# Side-chain substitutions in an antibody against nitrogen regulatory protein P-II

A largely helical surface that mixes charged, polar and greasy side chains poses a chemical dilemma. Covering the greasy parts is usually favorable, but it also strips water from neighboring carboxylates, which then need new hydrogen-bond partners. The site considered here, on nitrogen regulatory protein P-II, is such a surface, and the binder is an antibody Fv.

Target sequence: MIQKVEAIIRTEKLDIVINNLNEINCNGITVVDVKGHGNQMGLTEKYRGNTYKIDLIPKIKLEIITEDTKVDEIIQVIRDSAYTGAIGDGKIFISEVEEVIRIRTGEKGIDAI

Starting design: VH: QVQLQESGPGLVKPSETLSLTCTVSGFSLSNNWGHWVRQAPGKGLEWLGVITSVGKTHYNTPFTSRLTISVDTSKNQFSLKLSSVTAADTAVYYCARSLGPIIDHWGQGTLVTVSS VL: EIVLTQSPDFQSVTPKEKVTITCRASQSVESALHWYQQKPDQSPKLLIKHVSVLESGIPSRFSGSGSGTDFTLTINSLEAEDAATYYCQQRLQRPWTFGQGTKLEIK

Here is the predicted structure of the unmutated complex.
């Protein structure tokens, strides 16, 4: 069973999360710069004497495609590495992937990862 | 049920190699990390090293030249070899596991005495 | 290497008392600080992870606090079964080190 692990984490936690995922040979990691609306009530900025609320906070999304037997370890590595205890630590999403196809070769499934 | 059990000789002569095996059940070493930790009589815990789920090893600094940790996933075992032992290596040796980096299960420990 | 210094080394305690054990790191370990309990003649047991998160099955009288370099383990209303040696461990930076231990005895 092929799974997709998506993790939204703090930008400053990227390096430690990647380093610890490398310790388990989790190397096929896609990193996406994103902005999230969270329970932090956004950012407040001032411009020309007016106060504005910016509701989006920079975050990092990691995308990992893996077999289901490795998912629990990957989740725990990400959680332990990205943890601060504060609101805004992020979330991990797990979804099933119907099929993976390597563009270059046409290989499918586990062989395409 | 997660279990770890240390085995090996309880007595080792100075200058020889201390060799221990940890046999595990209830989890796979291909998805978990194996640790060795020791405790000299009356003293605290000393982390020796780890082997990750993919066979990468890291050793505590004083042991980098003497310590080897290896794994045999087909036997559900990981092992410790500590070369050139002295009386200072007398301790209870624990194997332990972690899912990711935090140790959450320990073996019973086995006393190894280094003596002539 | 990050050195963890616990205080006190030993404490004789009375049941029902509040007990506080400290762990001080030689440099910041952020929130990568964990606590282990070792009862006499037993293996260590994970008590608290990430400073303040109780492991499953640990009684709520145990709590942890702190950040950076200064951390505290608190036992509210001590019970006789809590007689043990307590160790902090940091896992921010290898080698992953333990504190020297704090022994609690009932008297």

All structures and binding outcomes here are computed predictions, and none has been measured. Residues are numbered sequentially along each chain, and "heavy" and "light" refer to the antibody. Each trial makes a substitution in the best design so far, called the incumbent, and is judged against it.

## Trial 1: heavy leucine 99 to phenylalanine

With heavy leucine 99 changed to phenylalanine, the binder is predicted to track the incumbent closely. In CDR-H3, the leucine lies against target Asp72, Glu73 and Gln76, and the larger ring covers the same residues. Elsewhere, light Val53 replaces light Ser31 in packing against target Tyr83. The extra bulk finds no new partner, and leucine stays.

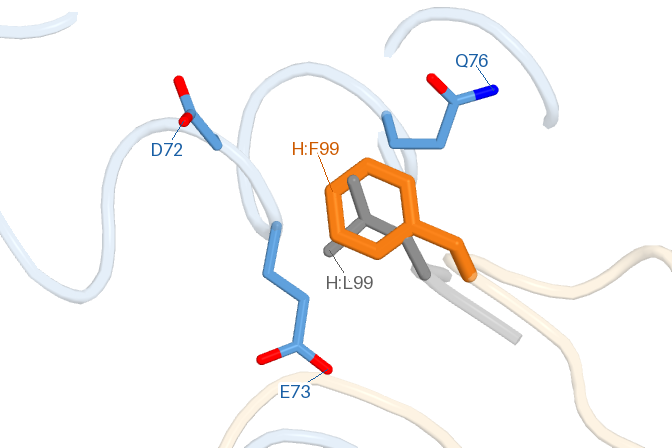
Heavy leucine 99 (gray) to phenylalanine (orange), with target Asp72, Glu73 and Gln76 in blue. Each close-up shows one of several predicted models, with close polar atoms joined by dashes; the text goes by what most predictions agree on, which may be fewer bonds.

## Trial 2: light serine 31 to threonine

Between the incumbent and the light serine 31 to threonine variant, neither is the clearly better predicted binder. Both side chains carry a hydroxyl, and either lets this CDR-L1 position hydrogen-bond to the backbone of target Tyr83. Packing shifts from target Tyr83 to Thr84, apparently an even exchange, and serine is retained.

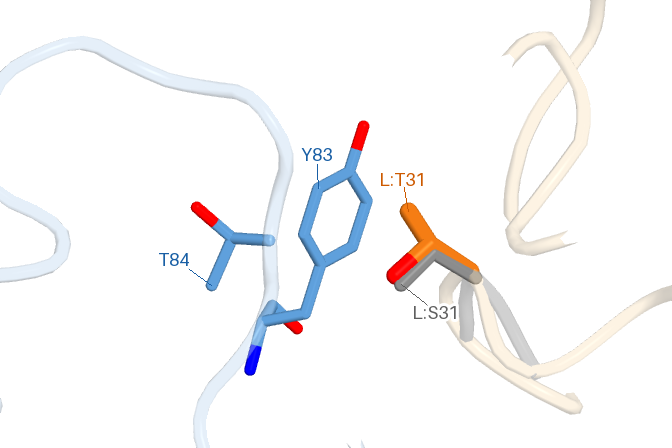
Light serine 31 to threonine, beside target Tyr83 and Thr84.

## Trial 3: heavy serine 53 to histidine

The heavy serine 53 to histidine variant seems, as modelled, to bind far less strongly than the incumbent. The small CDR-H2 serine donates a hydrogen bond to target Glu73. The variant cannot be placed reliably, so its contacts are unknown, but an imidazole ring is plausibly too large to stand in for that hydroxyl.

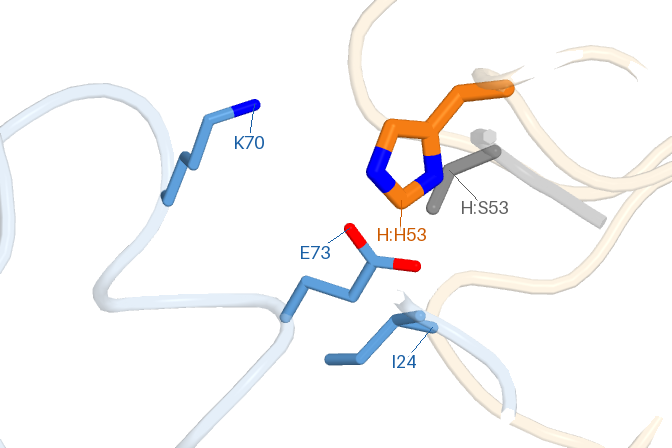
Heavy serine 53 to histidine, overlaid on the incumbent's pose near target Ile24, Lys70 and Glu73.

## Trial 4: heavy tryptophan 33 to leucine

As long as it carries heavy tryptophan 33 to leucine, the binder is expected to fall far short of the incumbent. This CDR-H1 tryptophan does two jobs, resting on target Glu23 and Ile24 while hydrogen-bonding to Glu73. No dependable structure emerges for the variant. Leucine has neither the indole's broad face nor its NH donor, and either loss could matter.

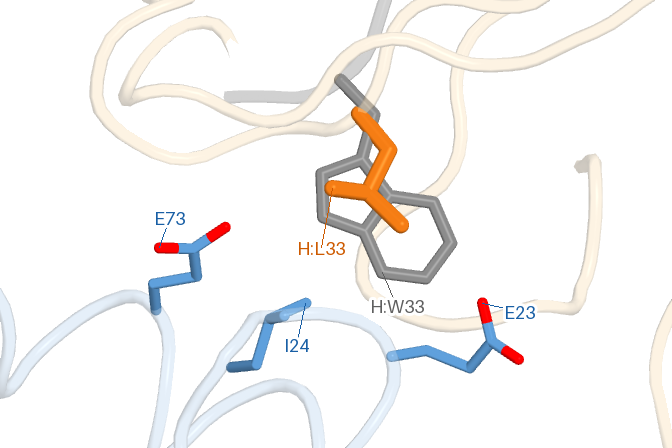
Heavy tryptophan 33 to leucine, with target Glu23, Ile24 and Glu73.

## Trial 5: heavy asparagine 31 to histidine

Of the incumbent and the heavy asparagine 31 to histidine variant, the predictions favor neither. The CDR-H1 asparagine hydrogen-bonds to the backbone of target Thr69, whereas histidine simply leans against that residue. The bond therefore looks replaceable, but the exchange brings no clear benefit and asparagine remains.

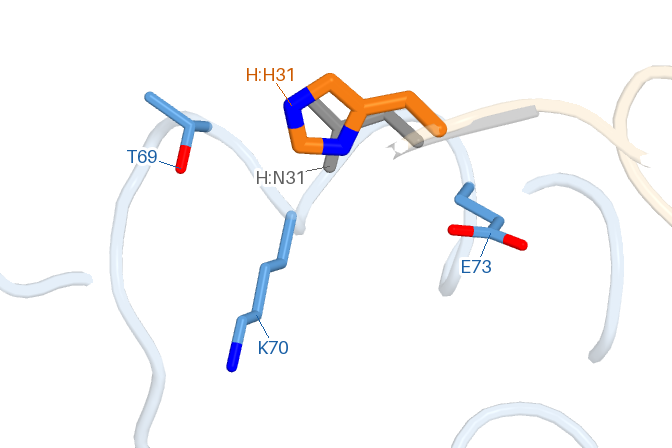
Heavy asparagine 31 to histidine, near target Thr69, Lys70 and Glu73.

## Trial 6: heavy glycine 100 to alanine

The calculations suggest that the heavy glycine 100 to alanine variant binds less strongly than the incumbent. The glycine, in CDR-H3, only grazes target Glu73 and Val77, and the variant's placement is uncertain. Contacts do not explain the loss. There may be no room for a methyl group, or the loop may need backbone angles that glycine adopts more easily.

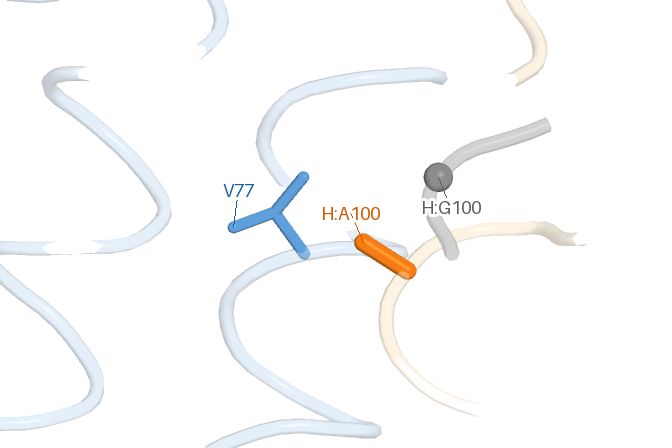
Heavy glycine 100 to alanine, next to target Val77.

## Trial 7: light arginine 94 to tyrosine

With light arginine 94 changed to tyrosine, the binder is predicted to outbind the incumbent. The CDR-L3 arginine forms a salt bridge with target Glu23, which tyrosine hardly reaches. New packing appears elsewhere, between heavy Pro101 and target Val77 and between light Arg91 and target Asp80.

A salt bridge can be worth little once the cost of removing water from its charges is paid, and giving this one up may let the antibody settle more closely on the target. Light Tyr94 is carried forward.

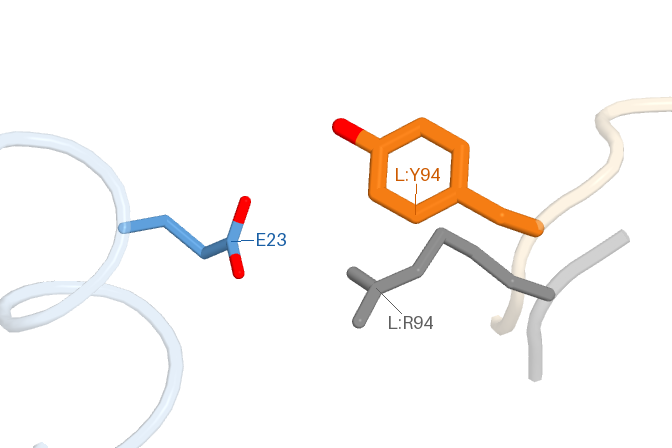
Light arginine 94 to tyrosine, with target Glu23.

## Trial 8: heavy lysine 56 to valine

Of the incumbent and the heavy lysine 56 to valine variant, the incumbent is by far the better predicted binder. The CDR-H2 lysine lies along target Glu23, bringing a positive charge near the carboxylate. Valine yields no trustworthy pose. Being short, branched and neutral, it probably supplies neither the reach nor the charge that suits this spot.

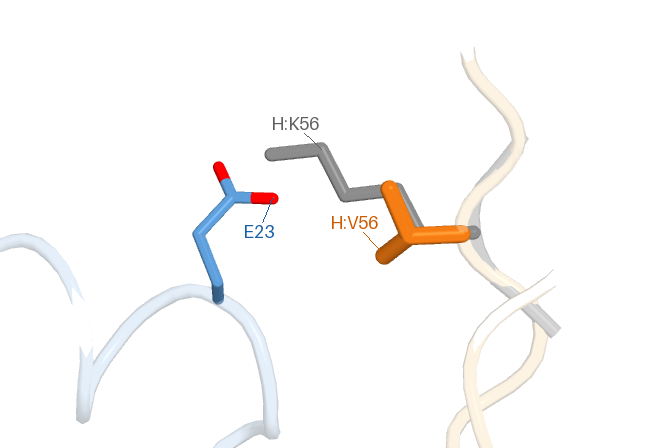
Heavy lysine 56 to valine, superimposed on the incumbent's pose beside target Glu23.

## Trial 9: heavy asparagine 31 to glutamate

The heavy asparagine 31 to glutamate variant appears in the predictions to bind more weakly than the incumbent. At this stage the asparagine hydrogen-bonds to target Lys70 as well as to the Thr69 backbone, while glutamate's contacts cannot be assigned. Since histidine was tolerated earlier, charge is a likelier culprit than size: despite the nearby lysine, a carboxylate may be repelled by target Glu73.

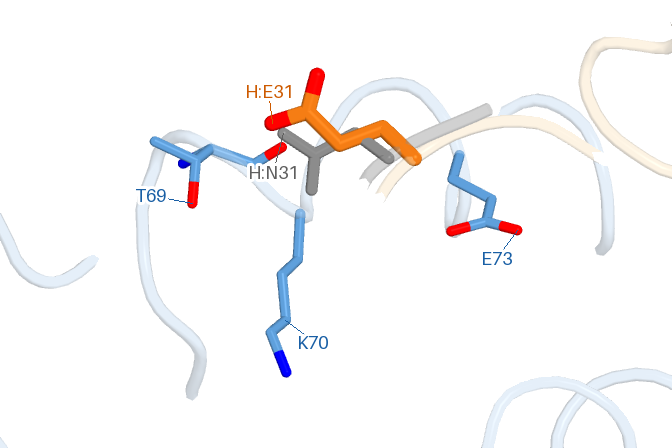
Heavy asparagine 31 to glutamate, with target Thr69, Lys70 and Glu73.

## Trial 10: heavy proline 101 to methionine

Once heavy proline 101 becomes methionine, the binder is expected to outbind the incumbent by a wide margin. The CDR-H3 proline sits against target Val77 and Asp80. Methionine packs against target Asn20 and Asp80, and its backbone hydrogen-bonds to Asp80. Heavy Trp33 also regains packing on target Glu23, although light Ser31 loses its bond to the target Tyr83 backbone.

Proline has no backbone NH, so replacing it frees a donor for the carboxylate. That donor and the longer side chain plausibly both contribute. Heavy Met101 joins the incumbent.

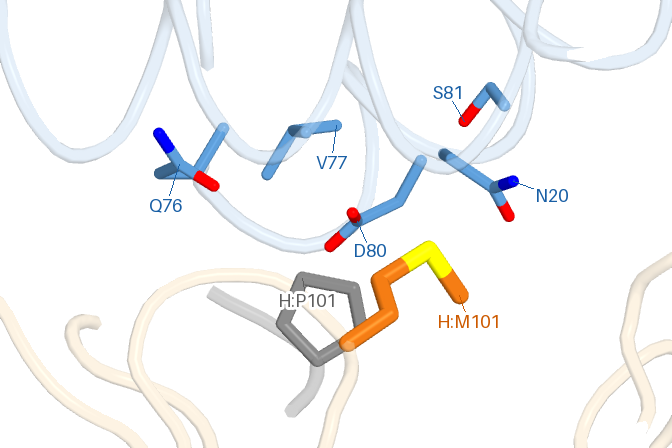
Heavy proline 101 to methionine, among target Asn20, Gln76, Val77, Asp80 and Ser81.

## Trial 11: heavy valine 54 to glycine

Neither the incumbent nor the heavy valine 54 to glycine variant has a clear edge in computed binding. The CDR-H2 valine touches target Ile24 and Asn25. Glycine gives up that packing but makes a backbone hydrogen bond to Asn25, and heavy Thr52 gains contact with target Glu23. These changes seem to cancel, and valine is kept.

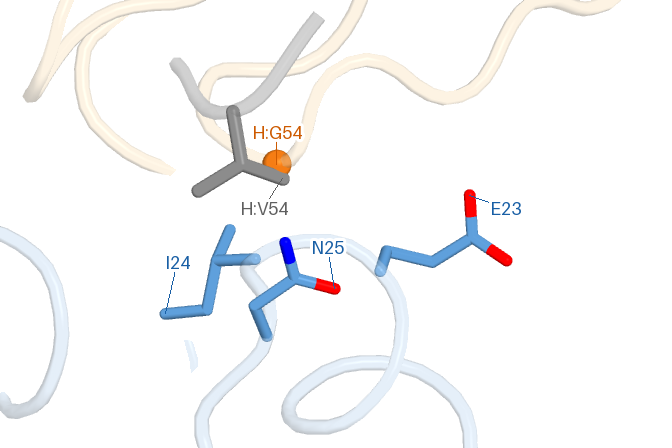
Heavy valine 54 to glycine, beside target Glu23, Ile24 and Asn25.

## Trial 12: heavy leucine 99 to phenylalanine

In the current background, the heavy leucine 99 to phenylalanine variant is modelled as binding more strongly than the incumbent. Leucine now contacts only target Glu73 and Gln76, and the ring extends that coverage to Asp72. Heavy Asn31 meanwhile loses its bond to the target Thr69 backbone.

In trial 1, leucine already reached Asp72 and the same substitution made little difference. The intervening substitutions may have shifted the loop enough to make a larger side chain useful, which shows why a neutral result can be worth retesting. Heavy Phe99 is adopted.

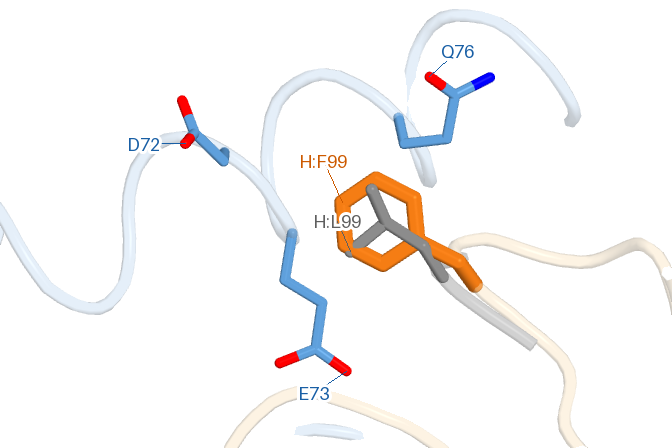
Heavy leucine 99 to phenylalanine, against target Asp72, Glu73 and Gln76.

## Trial 13: light arginine 91 to glutamate

As long as light arginine 91 to glutamate is included, the binder is predicted to underperform the incumbent severely. This CDR-L3 arginine rests on target Asp80 and hydrogen-bonds to its backbone. The variant has no reliable placement, but glutamate cannot donate such a bond and would probably put like charges together. Unlike the arginine replaced in trial 7, this one appears important.

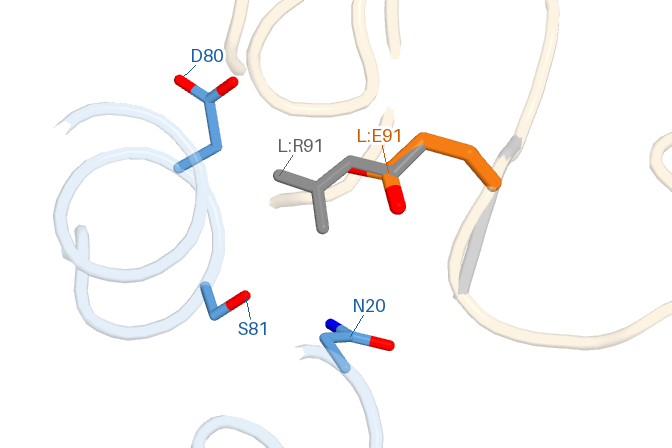
Light arginine 91 to glutamate, laid over the incumbent's pose near target Asn20, Asp80 and Ser81.

## Trial 14: heavy methionine 101 to leucine

Between the incumbent and the heavy methionine 101 to leucine variant, predicted binding is about even. Leucine keeps the packing on target Asn20 and Asp80 and the backbone bond to Asp80. It lacks the contact that methionine now makes with target Val77, while heavy His58 gains packing on target Glu23. A free backbone NH and a sizeable nonpolar side chain thus seem sufficient, with no special need for sulfur. Methionine stays.

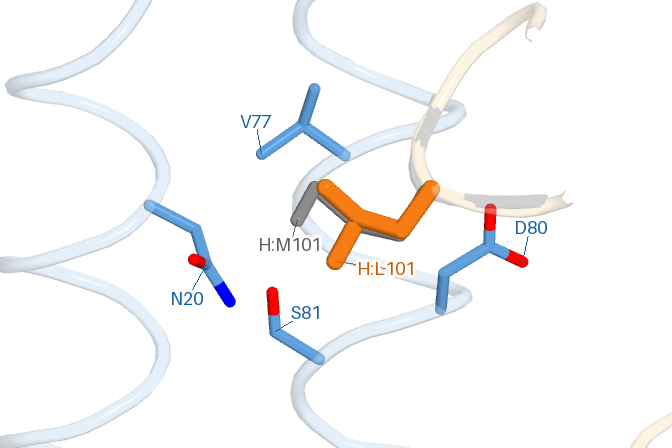
Heavy methionine 101 to leucine, with target Asn20, Val77, Asp80 and Ser81.

## Trial 15: heavy valine 54 to phenylalanine

The modelling suggests that the heavy valine 54 to phenylalanine variant binds much more weakly than the incumbent. Valine fits against target Ile24 and Asn25, whereas no credible arrangement is found with the ring. Because removing the side chain was tolerated, crowding is a better explanation than the loss of valine's contacts.

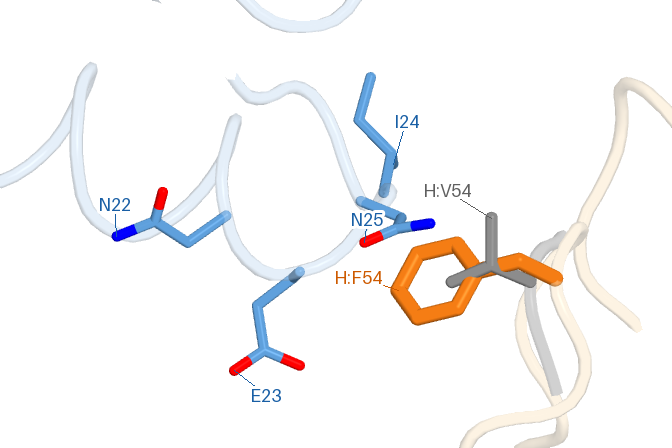
Heavy valine 54 to phenylalanine, near target Asn22, Glu23, Ile24 and Asn25.

## Trial 16: heavy serine 53 to asparagine

With heavy serine 53 changed to asparagine, the binder is expected to trail far behind the incumbent. Serine's hydrogen bond to target Glu73 disappears, and asparagine merely brushes target Glu23, Ile24, Lys70 and Glu73.

The neighbors suffer too. Heavy Trp33 loses its bond to target Glu73, heavy Thr52 its bond to the target Glu23 backbone, and heavy Val54 its packing on target Ile24. Together with the histidine result, this suggests that even a polar replacement pries this region apart if it is larger than serine.

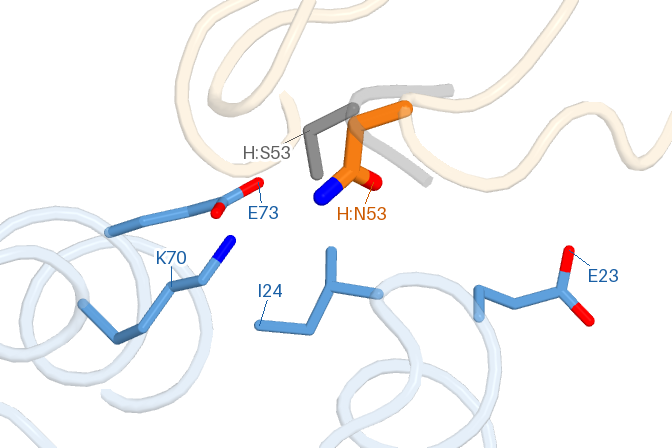
Heavy serine 53 to asparagine, among target Glu23, Ile24, Lys70 and Glu73.

## Trial 17: heavy valine 54 to lysine

Of the incumbent and the heavy valine 54 to lysine variant, the predictions strongly favor the incumbent. Valine's packing on target Ile24 and Asn25 gives way to an unresolved pose. A positive charge might seem suited to an acidic target, but lysine, like phenylalanine, probably exceeds the available space, and burying its charge could add to the cost.

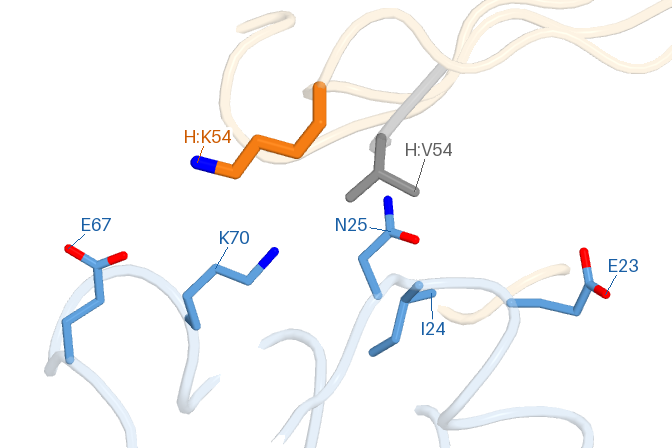
Heavy valine 54 to lysine, with target Glu23, Ile24, Asn25, Glu67 and Lys70.

## Trial 18: heavy threonine 52 to tryptophan

The heavy threonine 52 to tryptophan variant seems, by computation, to bind far less strongly than the incumbent. This CDR-H2 threonine hydrogen-bonds to the backbone of target Glu23, which requires a close approach. The variant's geometry is uncertain, but a bulky indole in place of the hydroxyl would likely hold the loop away.

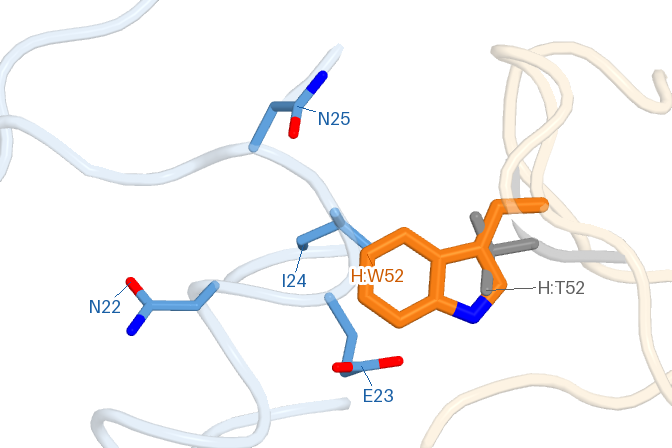
Heavy threonine 52 to tryptophan, overlaid on the incumbent's pose beside target Asn22, Glu23, Ile24 and Asn25.

## The resulting design

The best design of the series is the incumbent established in trial 12. It combines light arginine 94 to tyrosine, heavy proline 101 to methionine and heavy leucine 99 to phenylalanine. It is predicted to bind far better than the starting design, and its interface is modelled with confidence.

Final design: VH: QVQLQESGPGLVKPSETLSLTCTVSGFSLSNNWGHWVRQAPGKGLEWLGVITSVGKTHYNTPFTSRLTISVDTSKNQFSLKLSSVTAADTAVYYCARSFGMIIDHWGQGTLVTVSS VL: EIVLTQSPDFQSVTPKEKVTITCRASQSVESALHWYQQKPDQSPKLLIKHVSVLESGIPSRFSGSGSGTDFTLTINSLEAEDAATYYCQQRLQYPWTFGQGTKLEIK

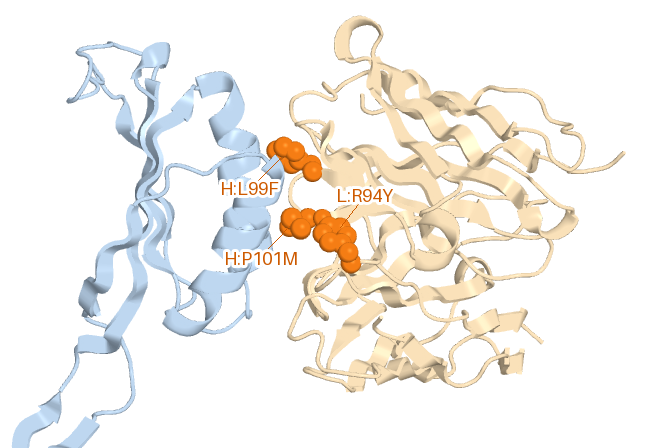
The whole final complex, with the target in pale blue, the binder in pale orange and the side chains that differ from the start as orange spheres.

## What this target wants from a binder

The predictions favor a binder that gives target Glu23, Glu73 and Asp80 both hydrogen-bond donors and close packing. Around the two glutamates, that means a broad aromatic donor at heavy Trp33 and small hydroxyl side chains at heavy Thr52 and Ser53. The long, positive heavy Lys56 forms a salt bridge with target Glu23, and heavy His58 adds a hydrogen bond.

Around target Asp80, they favor light Arg91 and a nonpolar residue with a free backbone NH at heavy position 101, either methionine or leucine. Light His50 and heavy Ile102 also contact this aspartate, and light Glu30 pairs with target Lys13, though none of these was varied. Glycine is preferred to alanine at heavy position 100, and tyrosine to arginine at light position 94, despite the lost salt bridge. Phenylalanine helps at heavy position 99 when light Tyr94 and heavy Met101 are present.

The predictions argue against extra bulk at heavy positions 52, 53 and 54, against smaller aliphatic replacements for heavy Trp33 or Lys56, and against negative charge at heavy position 31 or light position 91, where the target's own carboxylates lie close by.